# Mutating a helical minibinder against a peroxiredoxin

Target, the peroxiredoxin from Caldimonas thermodepolymerans: MSQDPRELVVLVTRGTDHELSSVAFTIACGGITAGLKVTAFLTSAAVDLVRRNAADMAHVPPLDPLRQLMTDFMARGGTIIACPPCVKASGYTQADFIDGVEVAGASVIHEKFRNGAASLSF

Starting binder, 80 residues: SKAERAFAIALLKAGLFSLKENLEYLKRLRKRLKEDPENAKEIEEEILFAEYMEIGEKPIIPYAKKALREMAEEAAAANN

Backbone model:
């Protein structure tokens, strides 16, 4: 019998100009509050979210500002991972990112699913 | 608690949305695979990832519904 999940993987695919990016990180923070280990995996346009200053003006009321959501998420133990092919395609390097962001391939995420992680896509 | 209930409701709504979005993403990837054979390996890797995400998304709705039901039962028991 399947057990309640202990981990949550949140796929984020949209850029700073899309409200779903703020929804995704609001839910990710909620997962930490609920006691889950939460990983946000950024692909496609979402790699721009972690570029310094890119998210500074993104705010979808009544949600918290996007950068605040992201920094609170990491400060509370959340992990942000950027997809390497997407980072390469963007032309960004690790130096362009805010502190604490990991660049790692989907294979790390696959292991979490094998161990029963739940997931949400945005 | 109030926060736990709010999160469970958010999970229920997001779970329905995410299942639908992931299916549409898979459809777009499969179409791209047919149209762009030069990038087939990268597209196939994205498909595999999206398929793993589907596995993780399936339990979200049942989990959220169970949590909401248990909270309602606890509230009813407390009123007795």
């Amino acid at each position: 019998m399947s057990q309640d999940p202990r981990e949550l993987v949140v796929l984020v695919t949209r850029g700073t100009d899309h409200e779903l990016s703020s929804v995704a990180f609001t839910i990710a923070c909620g997962g930490i509050t609920a006691g889950l280990k939460v990983t946000a995996f950024l692909t496609s346009a979402a790699v721009d979210l972690v570029r310094r200053n890119a998210a500074d003006m993104a705010h979808v009321p009544p949600l918290d500002p996007l950068r605040q959501l992201m920094t609170d998420f990491m400060a509370r133990g959340g992990t942000i991972i950027a997809c390497p092919p997407c980072v390469k395609a963007s032309g960004y390097t690790q130096a362009d990112f805010i502190d604490g962001v990991e660049v790692a391939g989907a294979s790390v995420i696959h292991e979490k699913f094998r161990n029963g992680a739940a997931s949400l896509s945005f | 608690s109030k926060a736990e209930r709010a999160f469970a409701i958010a999970l229920l709504k997001a779970g329905l949305f995410s299942l639908k979005e992931n299916l549409e993403y898979l459809k777009r990837l499969r179409k791209r695979l047919k149209e762009d054979p030069e990038n087939a390996k990268e597209i196939e890797e994205e498909i595999l990832f999206a398929e793993y995400m589907e596995i993780g998304e399936k339990p979200i709705i049942p989990y959220a519904k169970k949590a909401l039901r248990e909270m309602a039962e606890e509230a009813a028991a407390a009123n007795n």

The site centred on the target strand running from Ala118 to Phe122. Around it lay hydrophobic residues such as Leu11, Leu20, Ile27 and Phe41, a helix bearing His110, Phe113 and Arg114, and loop residues including Asp4, Arg14 and Gly116. Every structure and every effect on binding reported here came from computation, not experiment.

## 1. Ser18Tyr

Ser18, in the binder's first helix, had no assignable contacts because the starting design could not be placed reliably on the target. Incorporating Ser18Tyr was predicted to reduce affinity. The variant could not be placed either, which left no structural explanation. The starting design remained the parent, the sequence on which the next mutation was made.

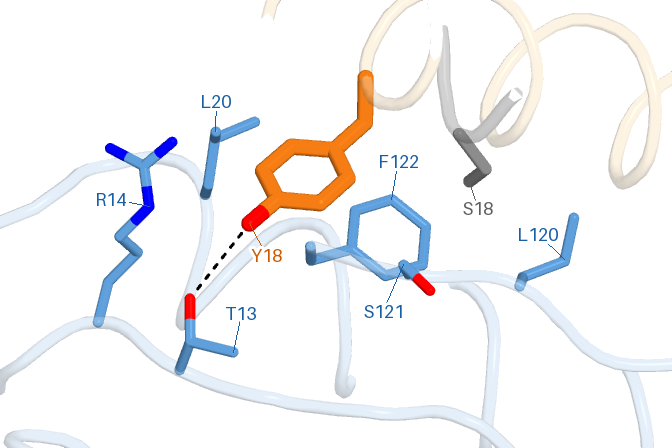
Ser18Tyr, with the old side chain in gray, the new one in orange, and target residues including Arg14, Leu20 and Leu120 to Phe122 in blue. The close-ups each come from a single predicted structure, whose polar contacts are dashed; a bond that most other predictions lack is treated as absent in the text.

## 2. Glu57Gln

Glu57, in the binder's second helix, likewise had no known partners. Modeling suggested that, upon Glu57Gln, the binder gained affinity for the target. A credible complex emerged, with Gln57 lying against target Ser119, hydrogen bonding to it through the binder backbone, and also bonding to target Ser121. A neutral amide was probably easier to bury against this strand than a carboxylate, which is costly to strip of water. The mutation was carried forward.

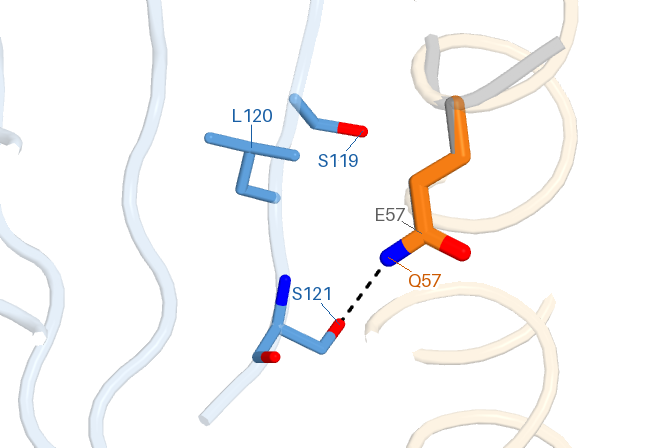
Glu57Gln beside target Ser119, Leu120 and Ser121.

## 3. Tyr63Arg

Further along helix 2, Tyr63 rested against target Asp4 and Pro5. The short version for Tyr63Arg: much worse predicted binding. The binder no longer had a well-defined position. Arginine might have paired with the aspartate, but the result suggested that a flat ring against the proline was worth more. Tyr63 stayed.

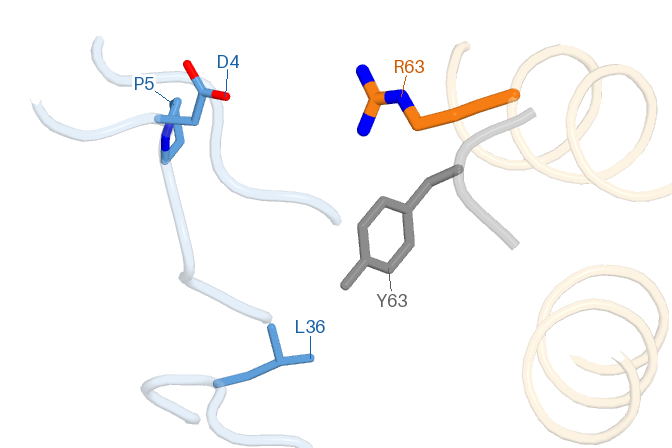
Tyr63Arg with target Asp4, Pro5 and Leu36.

## 4. Phe17Arg

Phe17, in helix 1, touched target Leu20 and Phe122. Incorporating Phe17Arg was predicted to boost affinity greatly. Arg17 kept both contacts and added a hydrogen bond to the backbone of target Ser121, despite lying near the like charge of target Arg14.

Elsewhere, binder Ala10 met target Ile27 and binder Tyr52 met target Arg114. Binder Glu21, Asn22 and Tyr25 lost, respectively, a salt bridge to Arg14, a hydrogen bond to Ser121 and contact with Leu11. Arginine's long stem may have stood in for the ring while its tip bonded, though the wider rearrangement could also have contributed. This variant became the parent.

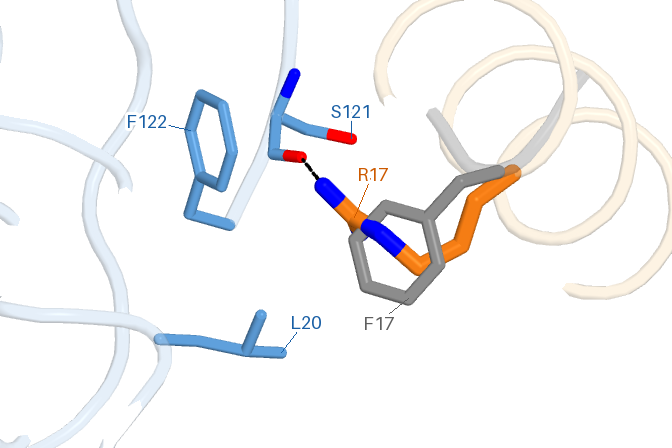
Phe17Arg among target Leu20, Ser121 and Phe122.

## 5. Ser18Asp

In this parent, Ser18 sat against target Leu120 and hydrogen bonded to the backbone of Ser121. Modeling suggested that, upon Ser18Asp, the binder lost much of its affinity. Asp18 kept those interactions and even added a bond to Ser121, while binder Pro59 reached target Ala118. However, binder Ala10, Phe49 and Tyr52 lost their packing against target Ile27, Ile109 and Arg114, respectively. Burying a charge and loosening the surrounding fit probably outweighed the extra bond. The mutation was dropped.

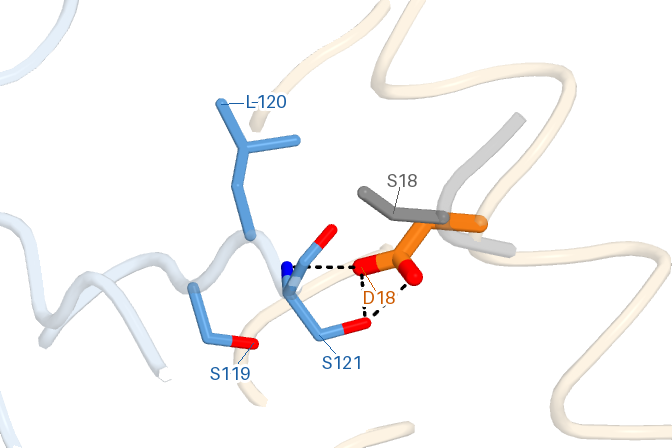
Ser18Asp next to target Ser119, Leu120 and Ser121.

## 6. Tyr52Met

Tyr52, in helix 2, lay across target His110, Phe113 and Arg114 and hydrogen bonded to the arginine. The short version for Tyr52Met: no real change expected. Met52 still touched His110 and Phe113 but gave up Arg114, suggesting that the interaction with that arginine added little. The parent kept Tyr52.

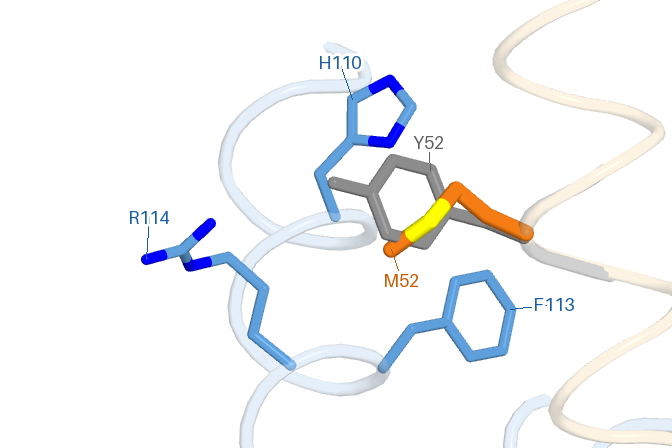
Tyr52Met facing target His110, Phe113 and Arg114.

## 7. Arg17Glu

Binder Arg17 contacted target Leu20, Phe122 and the Ser121 backbone, close to the positive charge of target Arg14. Incorporating Arg17Glu was predicted to reduce affinity sharply. No dependable complex was obtained, although charge alone would have favored glutamate. Its shorter side chain, unable to donate a hydrogen bond, presumably could not replace arginine's contacts. Arg17 was retained.

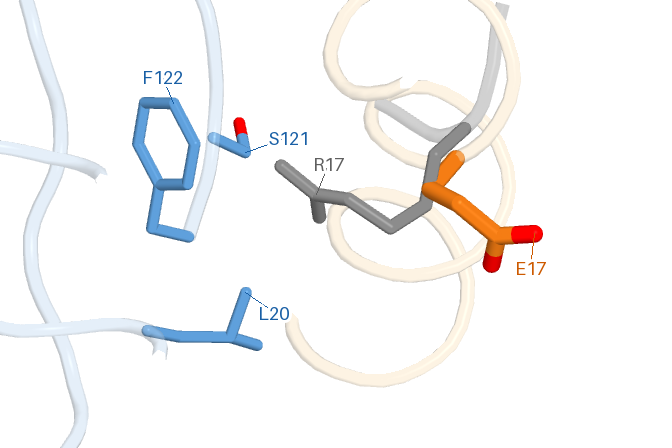
Arg17Glu with target Leu20, Ser121 and Phe122.

## 8. Ile60Thr

Ile60, in helix 2, covered Ala118 and Leu120 on the target strand. Modeling suggested that, upon Ile60Thr, the binder lost a great deal of affinity. Its placement became uncertain. Threonine is branched like isoleucine but smaller and polar, so it probably covered this hydrophobic patch poorly. The parent was unchanged.

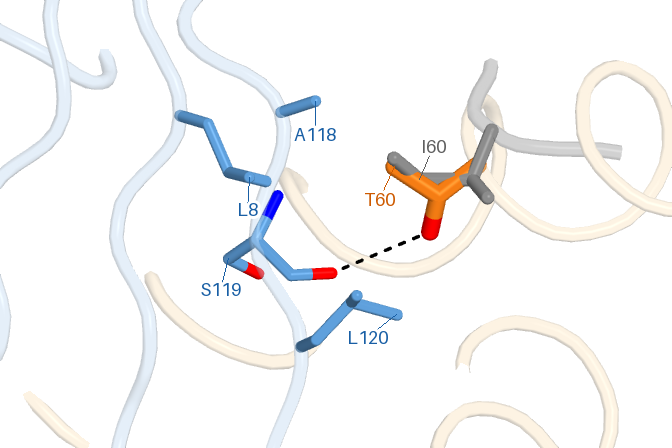
Ile60Thr near target Leu8 and Ala118 to Leu120.

## 9. Ser18Lys

This step returned to binder Ser18, tucked against target Leu120 and the Ser121 backbone. The short version for Ser18Lys: binding was predicted to be far weaker. The variant had no trustworthy binding mode. Tyrosine, aspartate and lysine had now all fared worse than serine, which pointed to a position suited to a small, neutral residue. Serine stayed.

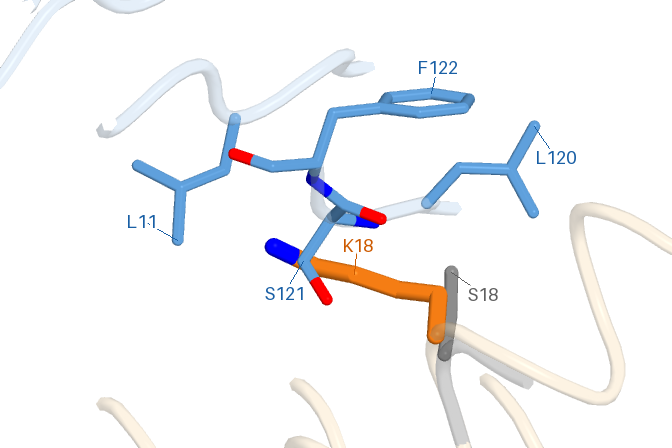
Ser18Lys, with the variant laid onto the parent's pose, beside target Leu11 and Leu120 to Phe122.

## 10. Ala14Lys

Ala14, a turn earlier in helix 1, nestled against target Leu120 and Phe122. Incorporating Ala14Lys was expected to cut affinity severely. The binder could no longer be located with confidence. A methyl group likely let the helix approach these hydrophobic residues closely, leaving little room for a long, charged chain. The mutation was discarded.

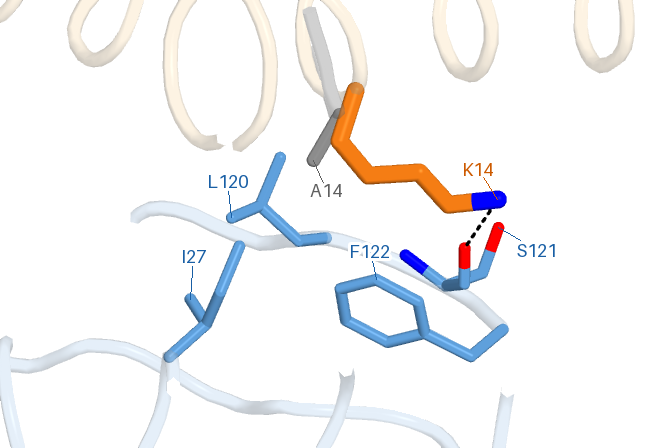
Ala14Lys with target Ile27 and Leu120 to Phe122.

## 11. Gly56Thr

Gly56, in helix 2, shared a backbone-to-backbone hydrogen bond with target Ser119. Modeling suggested that, upon Gly56Thr, affinity fell steeply. Thr56 preserved that bond, added another to Ser119 and touched target Phe113 and Ala118, while binder Gln57 regained a bond to target Ser121. In exchange, binder Met53 lost its backbone bond and packing with Ser119, and binder Tyr52 no longer leaned on target Arg114. The added bulk may have wedged the preceding helical turn away from the strand. Glycine was kept.

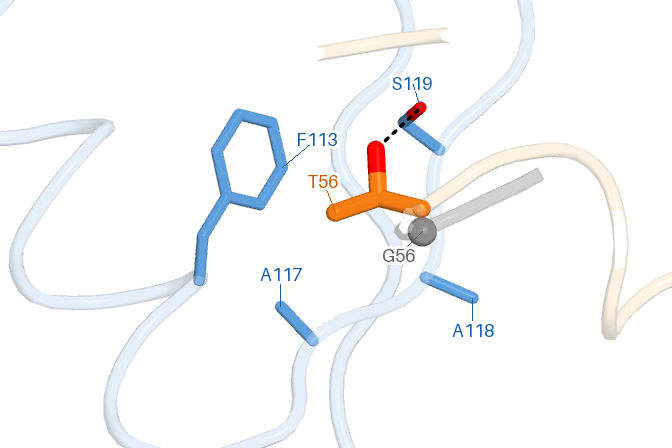
Gly56Thr beside target Phe113 and Ala117 to Ser119.

## 12. Ile60Phe

Binder Ile60, over target Ala118 and Leu120, was next exchanged for a larger hydrophobic residue. The short version for Ile60Phe: much worse computed binding. No reliable arrangement of the two proteins emerged. Together with the threonine result, this suggested that the patch needed a particular size and shape as well as nonpolar character. Ile60 remained.

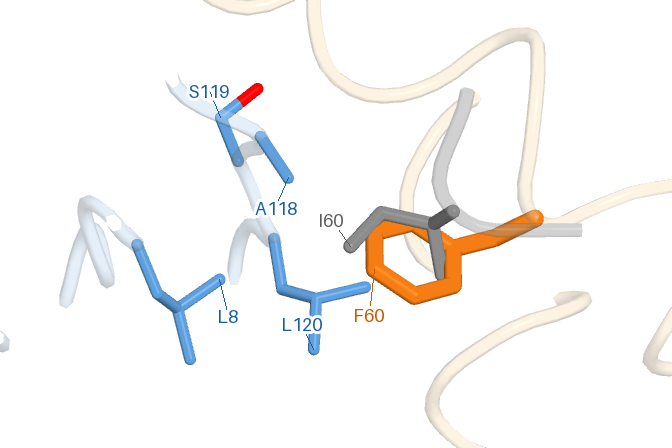
Ile60Phe near target Leu8 and Ala118 to Leu120.

## 13. Met53Gln

Met53, in helix 2, reached among target Leu11, Phe113, Ser119 and Ser121, and its backbone bonded to Ser119. Incorporating Met53Gln was predicted to reduce affinity greatly. The complex became ill-defined. Glutamine is about as long as methionine, so the likelier problem was a polar amide against leucine and phenylalanine. The parent stood.

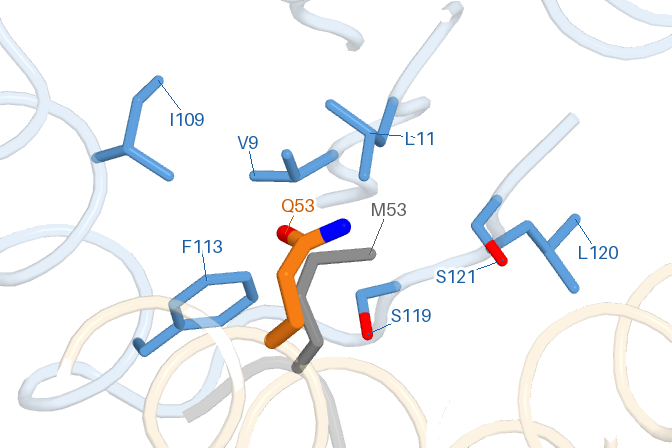
Met53Gln, with the variant laid onto the parent's pose, among target residues including Leu11, Phe113, Ser119 and Ser121.

## 14. Gln57Val

Binder Gln57 still lay against target Ser119 and bonded to it through its own backbone. Modeling suggested that, upon Gln57Val, the binder lost much of its affinity. Val57 kept the backbone bond but not the packing. Valine's short, branched side chain probably lacked the reach, and it is also less comfortable in a helix. Gln57 was retained.

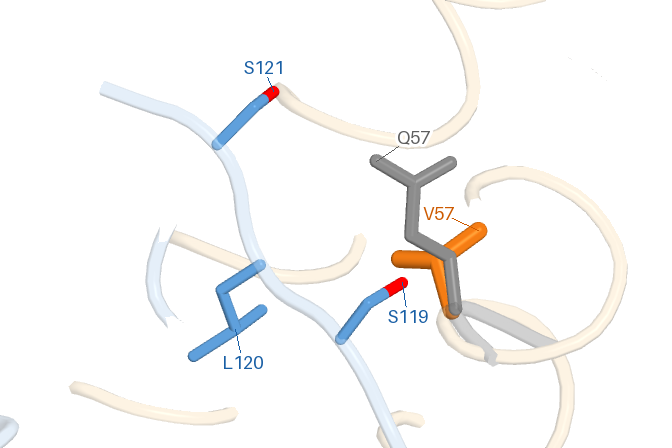
Gln57Val alongside target Ser119, Leu120 and Ser121.

## 15. Phe49Gln

Phe49, in helix 2, occupied a largely hydrophobic pocket formed by target Leu11, Phe41, Ala106, Ile109 and His110. The short version for Phe49Gln: binding was expected to be far worse. The variant found no convincing position on the target. The ring appeared to be an anchor that a smaller, polar side chain could not replace, and it stayed in the parent.

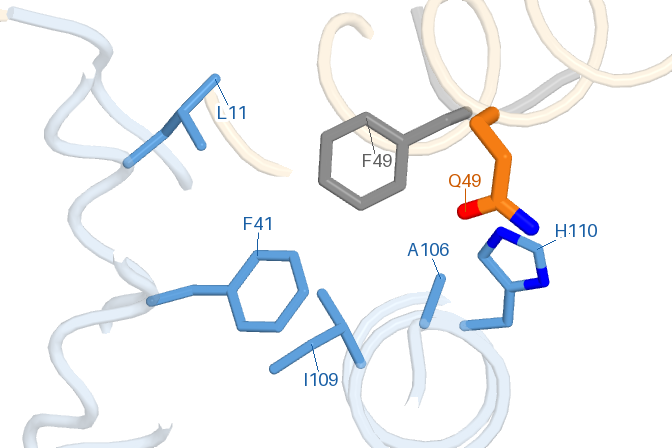
Phe49Gln, with the variant laid onto the parent's pose, amid target Leu11, Phe41, Ala106, Ile109 and His110.

## 16. Tyr52Arg

Binder Tyr52, spanning target His110, Phe113 and Arg114, was mutated again. Incorporating Tyr52Arg was predicted to boost affinity. Arg52 stayed against His110 and Phe113 and formed a hydrogen bond to His110, although it sat near the like charge of Arg114. Methionine had offered similar packing without a gain, so the new bond was a plausible source of the benefit. This variant became the parent.

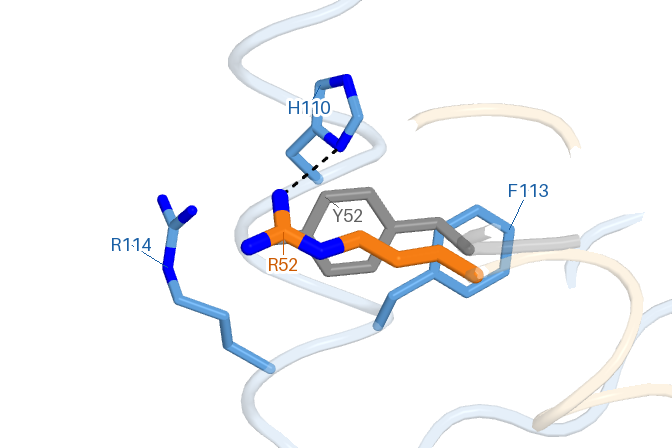
Tyr52Arg facing target His110, Phe113 and Arg114.

## 17. Pro59Lys

Pro59, in helix 2, made no consistent contact with the target. Modeling suggested that, upon Pro59Lys, the binder gained affinity. Lys59 lay along target Gly116 and Ala118 and hydrogen bonded to the Gly116 backbone. Binder Ile60 and Tyr63 picked up target Leu8 and Leu36, respectively, while binder Ala10 left Ile27 and Gln57 lost its packing against Ser119. The gain may have come from the new contacts, from relieving the helix of a proline, or from both. The mutation was carried forward.

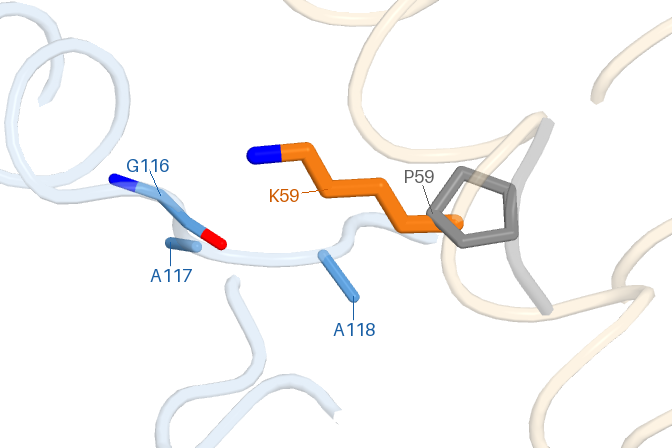
Pro59Lys beside target Gly116, Ala117 and Ala118.

## 18. Arg17His

In the new parent, Arg17 touched target Leu20 and remained near target Arg14. The short version for Arg17His: much worse predicted binding. His17 made no lasting contact, and the binder shifted on the target. Histidine may have been too short to reach Leu20, though arginine's sparse contacts did not fully explain so large a loss. Arg17 was kept.

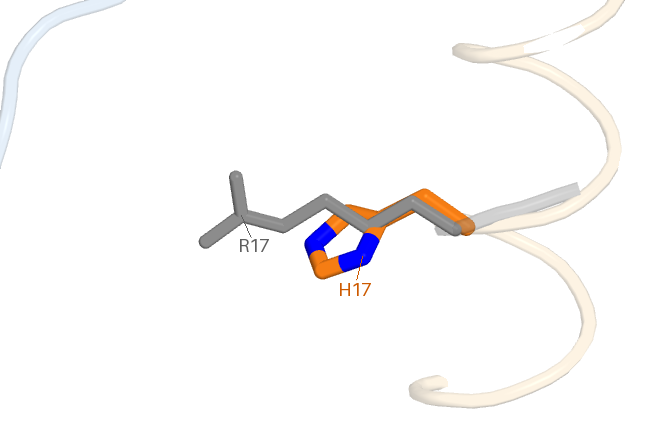
Arg17His, with the parent laid onto the variant's pose and no target residue close enough to be drawn.

## The resulting design and what the target favored

The best design was Phe17Arg + Tyr52Arg + Glu57Gln + Pro59Lys. It had a confidently modelled interface and was predicted to bind far better than the start.

Final sequence: SKAERAFAIALLKAGLRSLKENLEYLKRLRKRLKEDPENAKEIEEEILFAERMEIGQKKIIPYAKKALREMAEEAAAANN

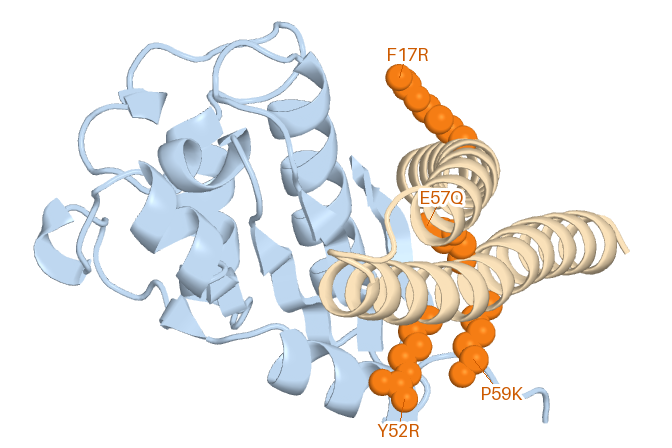
The whole final complex, with the target in pale blue, the binder in pale orange and the side chains that differ from the start as orange spheres.

The predictions favored two helices fitted closely against the target strand from Ala118 to Phe122. Binder helix 2 supplied the main hydrophobic anchors: aromatic Phe49 in the pocket by target Leu11 and Phe41, flexible Met53 beside it, aliphatic Ile60 over Ala118 and Leu120, and the ring of Tyr63 against Pro5. Where the helices came closest to the strand, small residues were preferred, namely binder Ala14, Ser18 and Gly56, with a neutral glutamine at 57.

Long, positive side chains were favored at binder positions 17, 52 and 59, where they could pack along their stems and offer hydrogen bonds, even near target arginines. Binder Phe7 against target Ile27, Leu48 against His110 and the salt bridge from Lys66 to Asp4 completed the interface, but their importance was untested.

The predictions argued against making the anchors polar, enlarging the small residues, putting an aromatic ring at 60, shortening the side chains at 17 or 57, and placing acidic groups against the strand. Extra hydrogen bonds did not pay in these models when they came with a poorer fit of the anchors at 49 or 53.